Scientist: The target is a Brix domain-containing protein from an unclassified Candidatus Micrarchaeota organism. Its site spans a helix, a strand and nearby loops, and the binder is an antibody Fv.

Target: MALFVTTSRKPSQLTRRVARFLGRVLGKYENRGKHGLAEVASRADAAGYSRLLLVYERKGNPAELSFYEDNWLEPLVLIRGLKEGGEKKKGKGYSVQGPAWARKLFGEGEGENVLIVEKDRLWFEFNGRKIGPELKIKVVEHGTRIE

Starting binder: VH: DVQLQESGPSLVKPSQTLSLTCSVTGDSVTSGRWSWIRKFPGNRLEYMGYVNSNGKTNYNPSLKSRISITRDTSKNQYYLDLNSVTTEDTATYYCANLRNGYWGQGTLVTVSA VL: DIVLTQSPATLSVTPGNSVSLSCRASQSVMNFLHWYQQKSHESPRLLIKAASSLESGIPSRFSGSGSGTDFTLSINSVETEDFGMYFCQQGLGVPFTFGGGTKLEIK

Folding the sequences together gives this model.
């Protein structure tokens, strides 16, 4: 399954960079612009995507990964830290290695990129090498969402 | 221009299966979400379910697995099957793409002995 | 299920006057609130998408506002072709639901 990735409205450059990377690996990225969530969901559906991934921020820093498909999906994934870096070359498609909640949210699939999810962090690999950013995360059931 | 057209019987007996077809022209049933909506006497609208671009379905829980929505991409059609109908299923049935605001003309189905 | 309550049930208006129709949701639907018009013997016609986006081909006298739980459809200077039923619909969460409708009729 592929994800339609975007951000809060008026995102910082850092938040936009993270969302673009996620979109390139996990499916598709589009700028949020002035759109409310309903317009974003409509655009995703028209492009053939059933699930949204939204990168929200606090004070200019990525702070939340939220998933939407016919309602907000659980759990809420908070971003507690970010380490940029990693190699730029990626493969095609992705698979997920991690707990059941991560495979459910990000989708079970096949591909050359591997999303690796641990208790308190996630990152991506291609050919055994880390690509893109690493996110320090906290998973919350029934948490309060930014939007 | 996108057009949706419902077809099927106008009279169904209680306990039988109500089966309707939506024929779509001007767009592909493999793109977007294709729904069935019904309007009861007294102007109450009820969302019944959809089939989406990935073939995934979603059904209103009020229909308690009596409902099935399927599609035939080669004919560009999608279908409603509603099992074990009663007189309370008498309604005007619409096929619709709610996101884009496309609706069929509606077909009245009466459930009566 | 998210309940949408429309008020008033019937609204009588003289053509040329302006009206506002209310839709209240039992919980937040964010901006996933859509407005339809349905005239006798016709299919519903989408007027407003996403609370405030006017659909192509809909006259500019129609406008929508609100977010969360309280929404308003406004018709500025009602015309005779505007009489009929108006429904709100939420698309945030399944099952999608509709309001009970407001009948707009000539005074």
């Amino acid at each position: 399954m592929a994800l339609f990735v975007t951000t809060s409205r008026k995102p910082s450059q850092l938040t936009r960079r993270v969302a673009r990377f996620l979109g390139r690996v996990l499916g598709k990225y589009e700028n949020r612009g002035k759109h409310g969530l309903a317009e974003v969901a409509s655009r995703a559906d028209a492009a053939g995507y059933s699930r949204l991934l939204l990168v929200y921020e606090r004070k200019g820093n990525p702070a939340e990964l939220s998933f939407y498909e016919d309602n907000w999906l659980e759990p809420l994934v908070l971003i507690r830290g970010l380490k940029e870096g990693g190699e730029k070359k990626k493969g095609k498609g992705y698979s997920v290695q991690g707990p059941a909640w991560a495979r459910k949210l990000f989708g079970e699939g096949e591909g050359e990129n591997v999303l690796i999810v641990e208790k308190d962090r996630l990152w991506f690999e291609f050919n055994g090498r880390k690509i893109g950013p690493e996110l320090k995360i906290k998973v919350v059931e029934h948490g309060t969402r930014i939007e | 221009d996108v057009q949706l057209q419902e077809s099927g019987p106008s009279l169904v007996k209680p306990s039988q299966t109500l089966s309707l077809t939506c024929s779509v022209t001007g767009d592909s049933v493999t793109s977007g979400r294709w729904s069935w909506i019904r309007k009861f006497p007294g102007n109450r609208l009820e969302y019944m379910g959809y089939v989406n671009s990935n073939g995934k379905t979603n059904y209103n829980p009020s229909l308690k697995s009596r409902i099935s929505i399927t599609r035939d991409t080669s004919k560009n059609q999608y279908y409603l099957d509603l099992n074990s109908v009663t007189t309370e299923d008498t309604a005007t049935y619409y096929c619709a793409n709610l996101r884009n605001g496309y609706w069929g003309q509606g077909t009245l189905v009466t459930v009566s002995a | 299920d998210i309940v949408l309550t429309q008020s008033p049930a019937t609204l009588s208006v003289t053509p040329g006057n302006s009206v506002s129709l209310s839709c209240r949701a039992s919980q937040s639907v964010m901006n996933f609130l859509h407005w339809y018009q349905q005239k006798s013997h016709e299919s519903p016609r989408l007027l407003i998408k996403a609370a405030s986006s006017l659909e192509s081909g809909i006259p500019s006298r129609f406008s929508g506002s609100g977010s969360g739980t309280d929404f308003t459809l406004s018709i500025n200077s009602v015309e005779t072709e505007d009489f009929g039923m108006y429904f709100c619909q939420q698309g945030l969460g399944v099952p999608f639901t509709f309001g009970g409708g407001t009948k707009l009729e000539i005074k």

Colleague: HC and LC mark the binder's heavy and light chains, each numbered sequentially, and unprefixed residues are the target's. Every structure and outcome here is computed, not measured.

Scientist: HC R33 forms salt bridges with D45 and D70, while LC N31 touches G36 and hydrogen-bonds to E39 and the A38 backbone. Does HC R33H/LC N31R improve affinity?

Colleague: No, predicted affinity drops sharply, and no reliable pose emerges. The shorter, mostly neutral histidine probably cannot keep those bridges, but either substitution could be responsible.

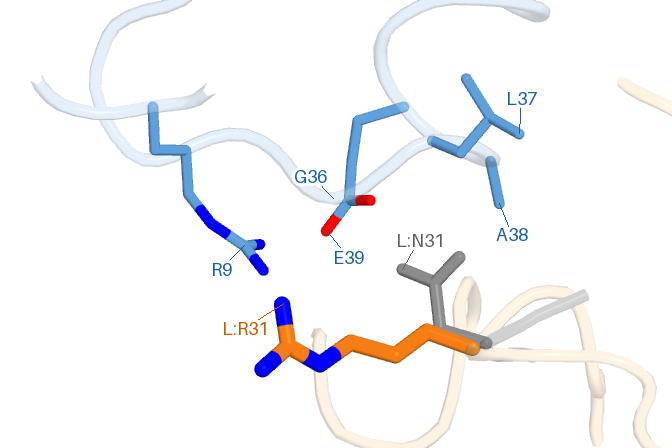
LC N31R overlaid on the parent pose near G36, A38 and E39, with the old side chain gray, the new orange and target residues blue. Only one of the repeated predictions is pictured each time, with dashes for its possible hydrogen bonds; some don't hold up in repeat predictions, and the text doesn't count them.

Scientist: LC A50 rests against E39. Is binding preserved in the LC A50R mutant?

Colleague: No, predicted binding is greatly reduced, with no dependable placement. Despite the complementary charge, arginine may be too large here.

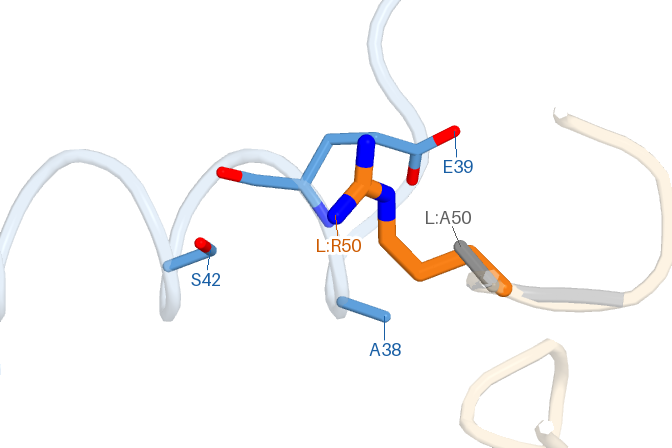
LC A50R overlaid on the parent pose beside A38, E39 and S42.

Scientist: HC R33K/HC N54R changes the bridge to D45 and D70, plus an asparagine that grazes G48 and S50. Would you expect it to destabilise the complex?

Colleague: Yes, the complex is likely much less stable, and its geometry is uncertain. Lysine keeps the charge but may not span two carboxylates as arginine does, or HC R54 may crowd the target loop.

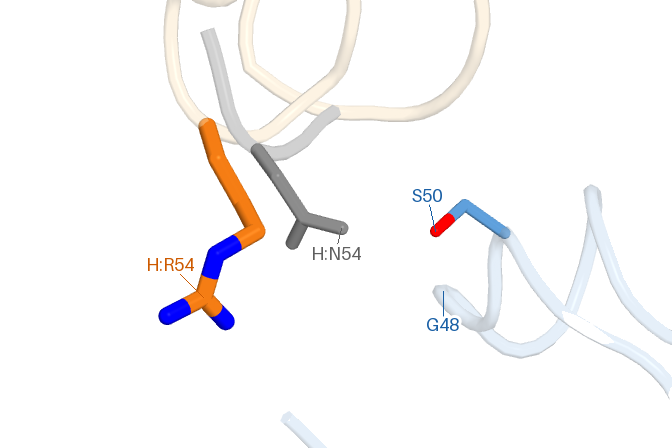
HC N54R overlaid on the parent pose near G48 and S50.

Scientist: HC K56 pairs with E69, and LC L92 lies against Y68, hydrogen-bonding to it through its own backbone. Does HC K56Y/LC L92F raise affinity?

Colleague: No, modelled affinity falls steeply, without a trustworthy pose. Losing the salt bridge is a plausible cause, though this pair cannot separate the effects.

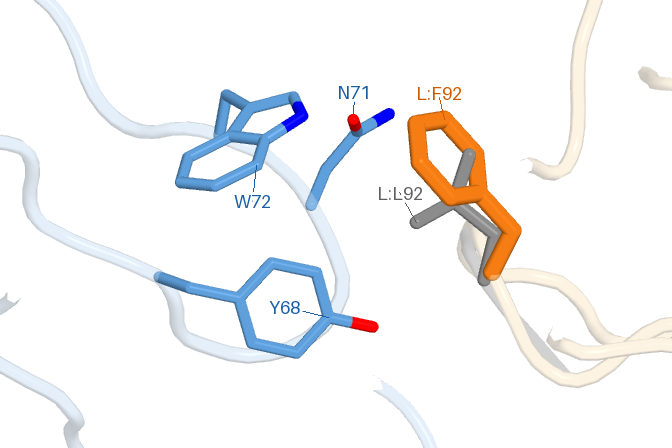
LC L92F overlaid on the parent pose near Y68, N71 and W72.

Scientist: HC R99 contacts S42 and, like HC R33, forms a salt bridge with D45. Does binding survive HC R33K/HC R99N?

Colleague: It is predicted to be far weaker, and the new contacts are unclear. Altering both partners of D45 may leave its charge poorly compensated.

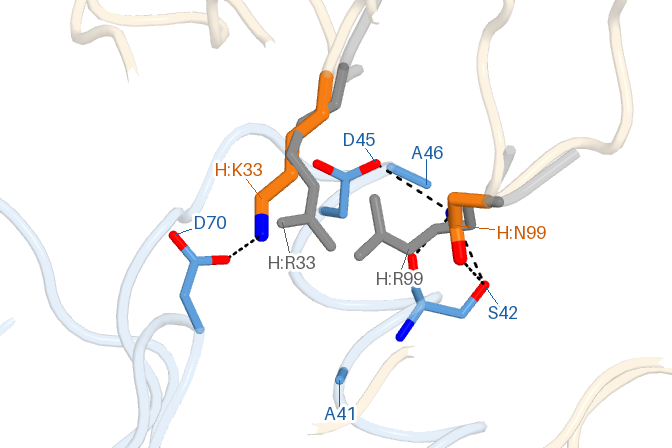
HC R33K/HC R99N with S42, D45 and D70.

Scientist: Would HC R99N alone, changing just the arginine against S42 and D45, destabilise the complex?

Colleague: Yes, severely, by the prediction, with no settled pose. This substitution is enough by itself, probably because asparagine lacks the reach and charge to pair with D45.

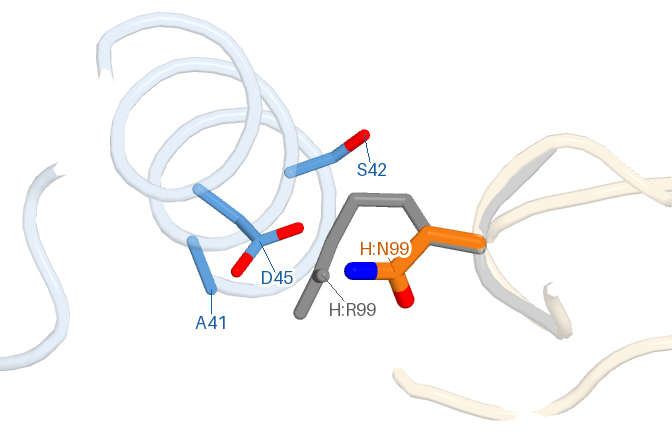
HC R99N overlaid on the parent pose beside A41, S42 and D45.

Scientist: LC G93 skims Y68, D70 and N71, while LC V94 sits against D70, their backbones hydrogen-bonded. Does LC G93Y/LC V94Y improve affinity?

Colleague: No, computed affinity drops heavily, and no convincing arrangement appears. Two bulky rings, one replacing a flexible glycine, may distort the loop that makes this backbone bond.

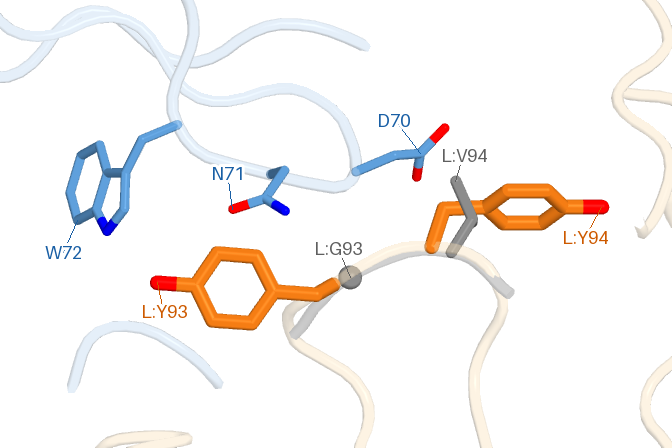
LC G93Y/LC V94Y overlaid on the parent pose near D70, N71 and W72.

Scientist: LC F32 nestles among L37, A38, A41 and Y68, the last shared with LC L92. Is binding preserved with LC F32L/LC L92E?

Colleague: No, it is much reduced in the prediction, and the pose is unresolved. Removing a ring and adding a charge could each suit this nonpolar patch poorly.

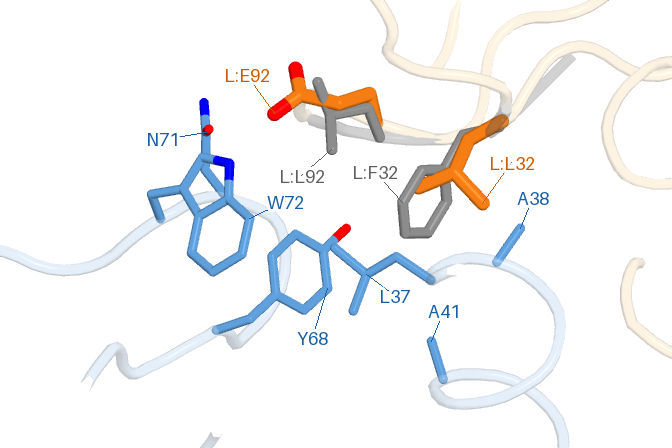
LC F32L/LC L92E overlaid on the parent pose near L37, A38, A41 and Y68.

Scientist: Would LC F32V alone, on that same patch, destabilise the complex?

Colleague: Yes, a large loss of stability is expected, with no credible pose. Valine is probably too short to cover the surface the ring does.

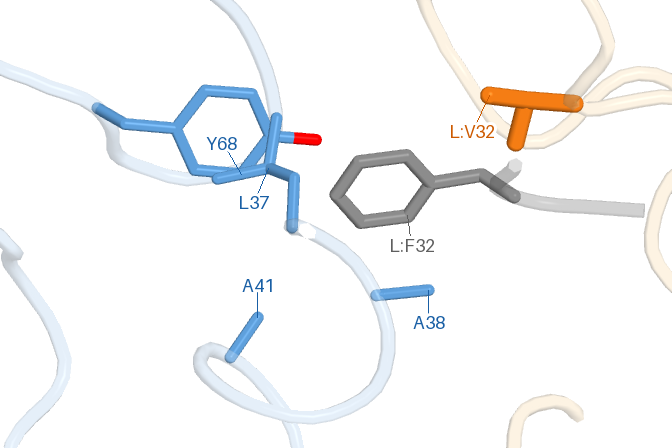
LC F32V with L37, A38, A41 and Y68.

Scientist: LC N31D replaces the asparagine that touches G36 and bonds to A38 and E39. Does affinity improve?

Colleague: Yes, predicted affinity improves, and this becomes the parent sequence. Aspartate keeps the G36 and A38 contacts and trades the E39 bond for one to the L37 backbone. These residues begin a helix, where free backbone NH groups probably welcome a negative charge.

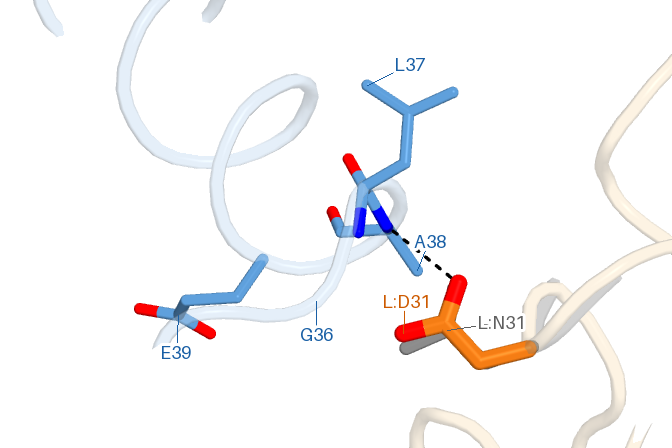
LC N31D with G36, L37, A38 and E39.

Scientist: LC L92F/LC V94T changes the residues lying against Y68 and D70. Is binding preserved?

Colleague: Preserved and improved, in the prediction, so both join the parent sequence. The backbone bonds and packing persist, and LC F92 also reaches W72. That aromatic contact may explain the gain, though it is not isolated. It also casts suspicion on HC K56Y in the earlier pairing.

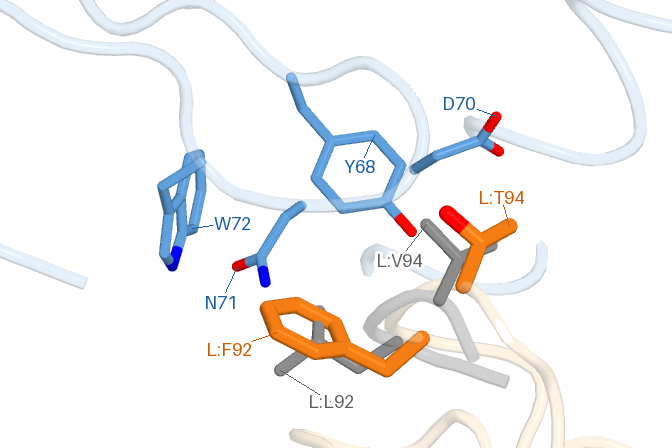
LC L92F/LC V94T with Y68, D70, N71 and W72.

Scientist: LC F32 covers the nonpolar helix patch, and LC F92 meets Y68 and W72. Would LC F32W/LC F92Y destabilise the complex?

Colleague: Yes, it is likely strongly destabilised, and no reliable contacts can be read. The neighbouring rings may have little room for extra bulk or a hydroxyl.

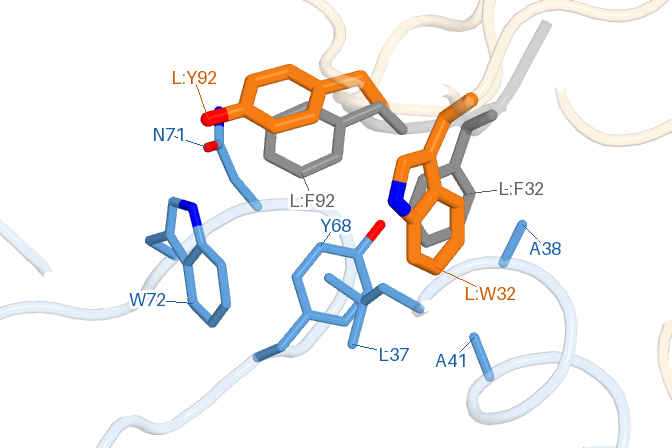
LC F32W/LC F92Y overlaid on the parent pose near L37, A41, Y68 and W72.

Scientist: HC N100 has no consistent target contact, and LC F96 only brushes D70. Does HC N100Q/LC F96W improve affinity?

Colleague: Yes, modelled affinity rises, and both enter the parent sequence. HC Q100 hydrogen-bonds to the side chain and backbone of S42, while LC W96 still only brushes D70. Elsewhere, HC R33 and HC N54 gain bonds to S50, HC S53 settles against G48, and HC R99 loses a bond to A41. Glutamine's longer reach plausibly helps, but tryptophan could contribute indirectly.

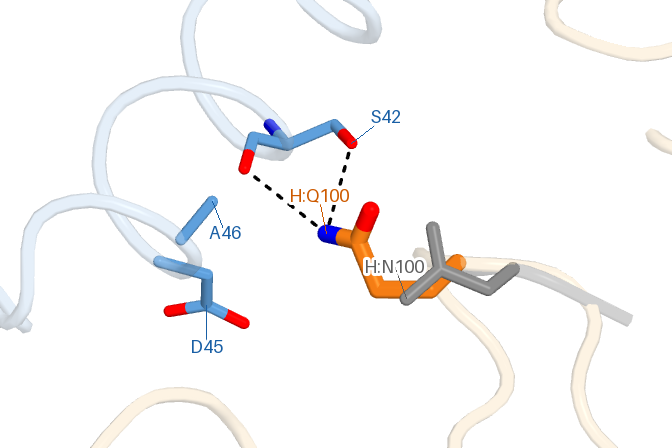
HC N100Q with S42, D45 and A46.

Scientist: LC D31 touches G36 and bonds to the A38 backbone, beside LC F32 on its nonpolar patch. Does LC D31G/LC F32Y preserve binding?

Colleague: No, predicted binding is far weaker. Glycine scarcely reaches A38, while tyrosine keeps the ring's packing and bonds to the L37 backbone. HC G32 loses its bond to D45, and HC S53 its hold on G48. Losing aspartate at the helix start may be costly, or the hydroxyl may nudge the binder out of position.

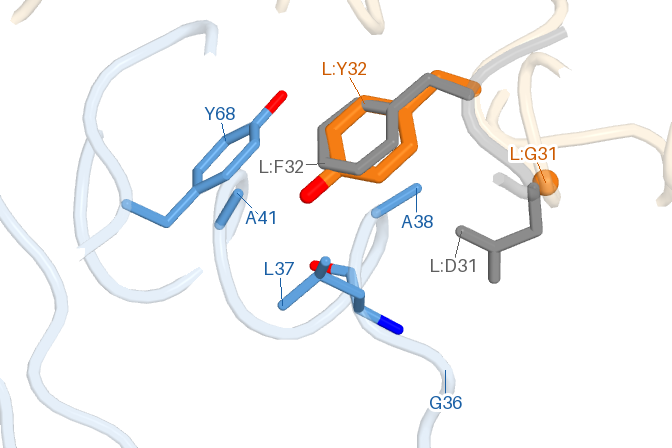
LC D31G/LC F32Y with G36, L37, A38, A41 and Y68.

Scientist: HC G32 and D45 are hydrogen-bonded backbone to backbone. Would you expect HC G32D to destabilise the complex?

Colleague: Yes, I expect a large destabilisation. The pose shifts and aspartate finds no lasting contact. HC R33 loses its D45 packing and S50 bond, and HC S53 its G48 bond. Crowding and repulsion from D45 are both plausible.

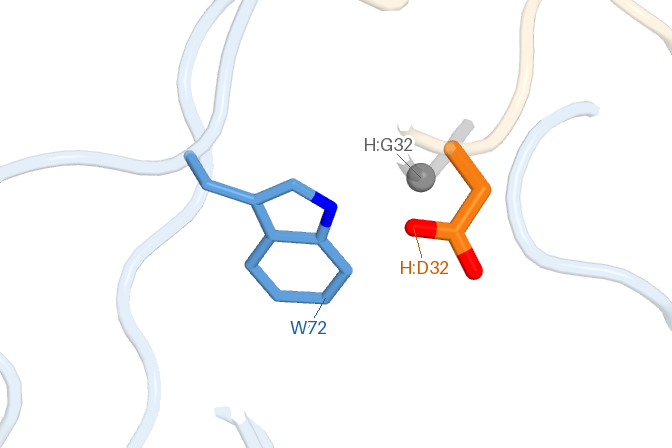
HC G32D with W72, the parent binder overlaid on the mutant's pose.

Scientist: HC N52 lightly touches S50 and E69, and LC T94 lies against D70 with a backbone bond. Does HC N52A/LC T94V improve affinity?

Colleague: No, predicted affinity is about steady, so the parent sequence stays. Alanine makes no consistent contact, and valine keeps the D70 contacts, presumably because it resembles threonine in shape. HC K56 gains a salt bridge with D70, perhaps offsetting the contacts HC S53 and HC N54 lose with G48 and S50.

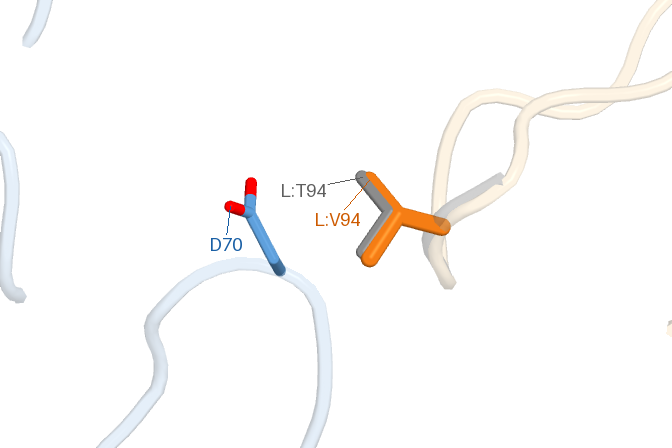
LC T94V with D70.

Scientist: Which design comes out best overall?

Colleague: The one carrying HC N100Q/LC N31D/LC L92F/LC V94T/LC F96W. It is predicted to bind far better than the start, with a confidently modelled interface.

Its sequence: VH: DVQLQESGPSLVKPSQTLSLTCSVTGDSVTSGRWSWIRKFPGNRLEYMGYVNSNGKTNYNPSLKSRISITRDTSKNQYYLDLNSVTTEDTATYYCANLRQGYWGQGTLVTVSA VL: DIVLTQSPATLSVTPGNSVSLSCRASQSVMDFLHWYQQKSHESPRLLIKAASSLESGIPSRFSGSGSGTDFTLSINSVETEDFGMYFCQQGFGTPWTFGGGTKLEIK

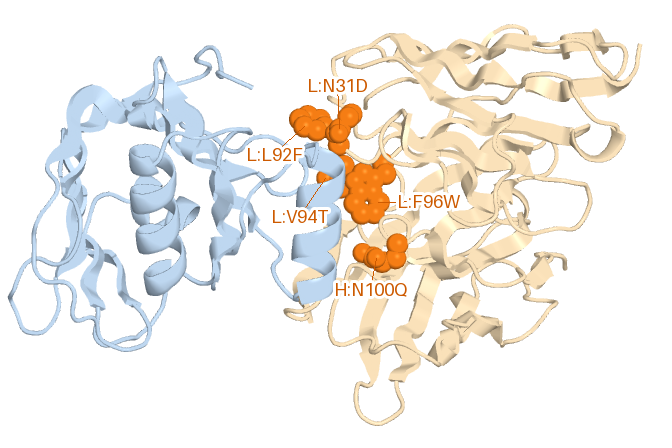
The final complex, with the target pale blue, the binder pale orange and side chains changed from the start as orange spheres.

Scientist: So what does this target want from a binder?

Colleague: The predictions favor positive charges facing its acidic residues: HC R33 and HC R99 at D45 and D70, and probably HC K56 at E69, although only HC R99 is changed alone. They favor phenylalanine at LC 32 and LC 92 over the nonpolar surface from L37 and A41 to Y68 and W72, and aspartate at LC 31 against the helix start. Glutamine at HC 100 reaches S42 and is favored together with LC W96. Glycine suits HC 32, and either threonine or valine keeps the LC 94 backbone bonded to D70.

They disfavor arginine at LC 50, aspartate at HC 32, a short neutral residue at HC 99 and a small side chain at LC 32. On the weaker evidence of paired substitutions, they also disfavor replacing HC R33, enlarging the two phenylalanines, or putting tyrosines at LC 93 and LC 94.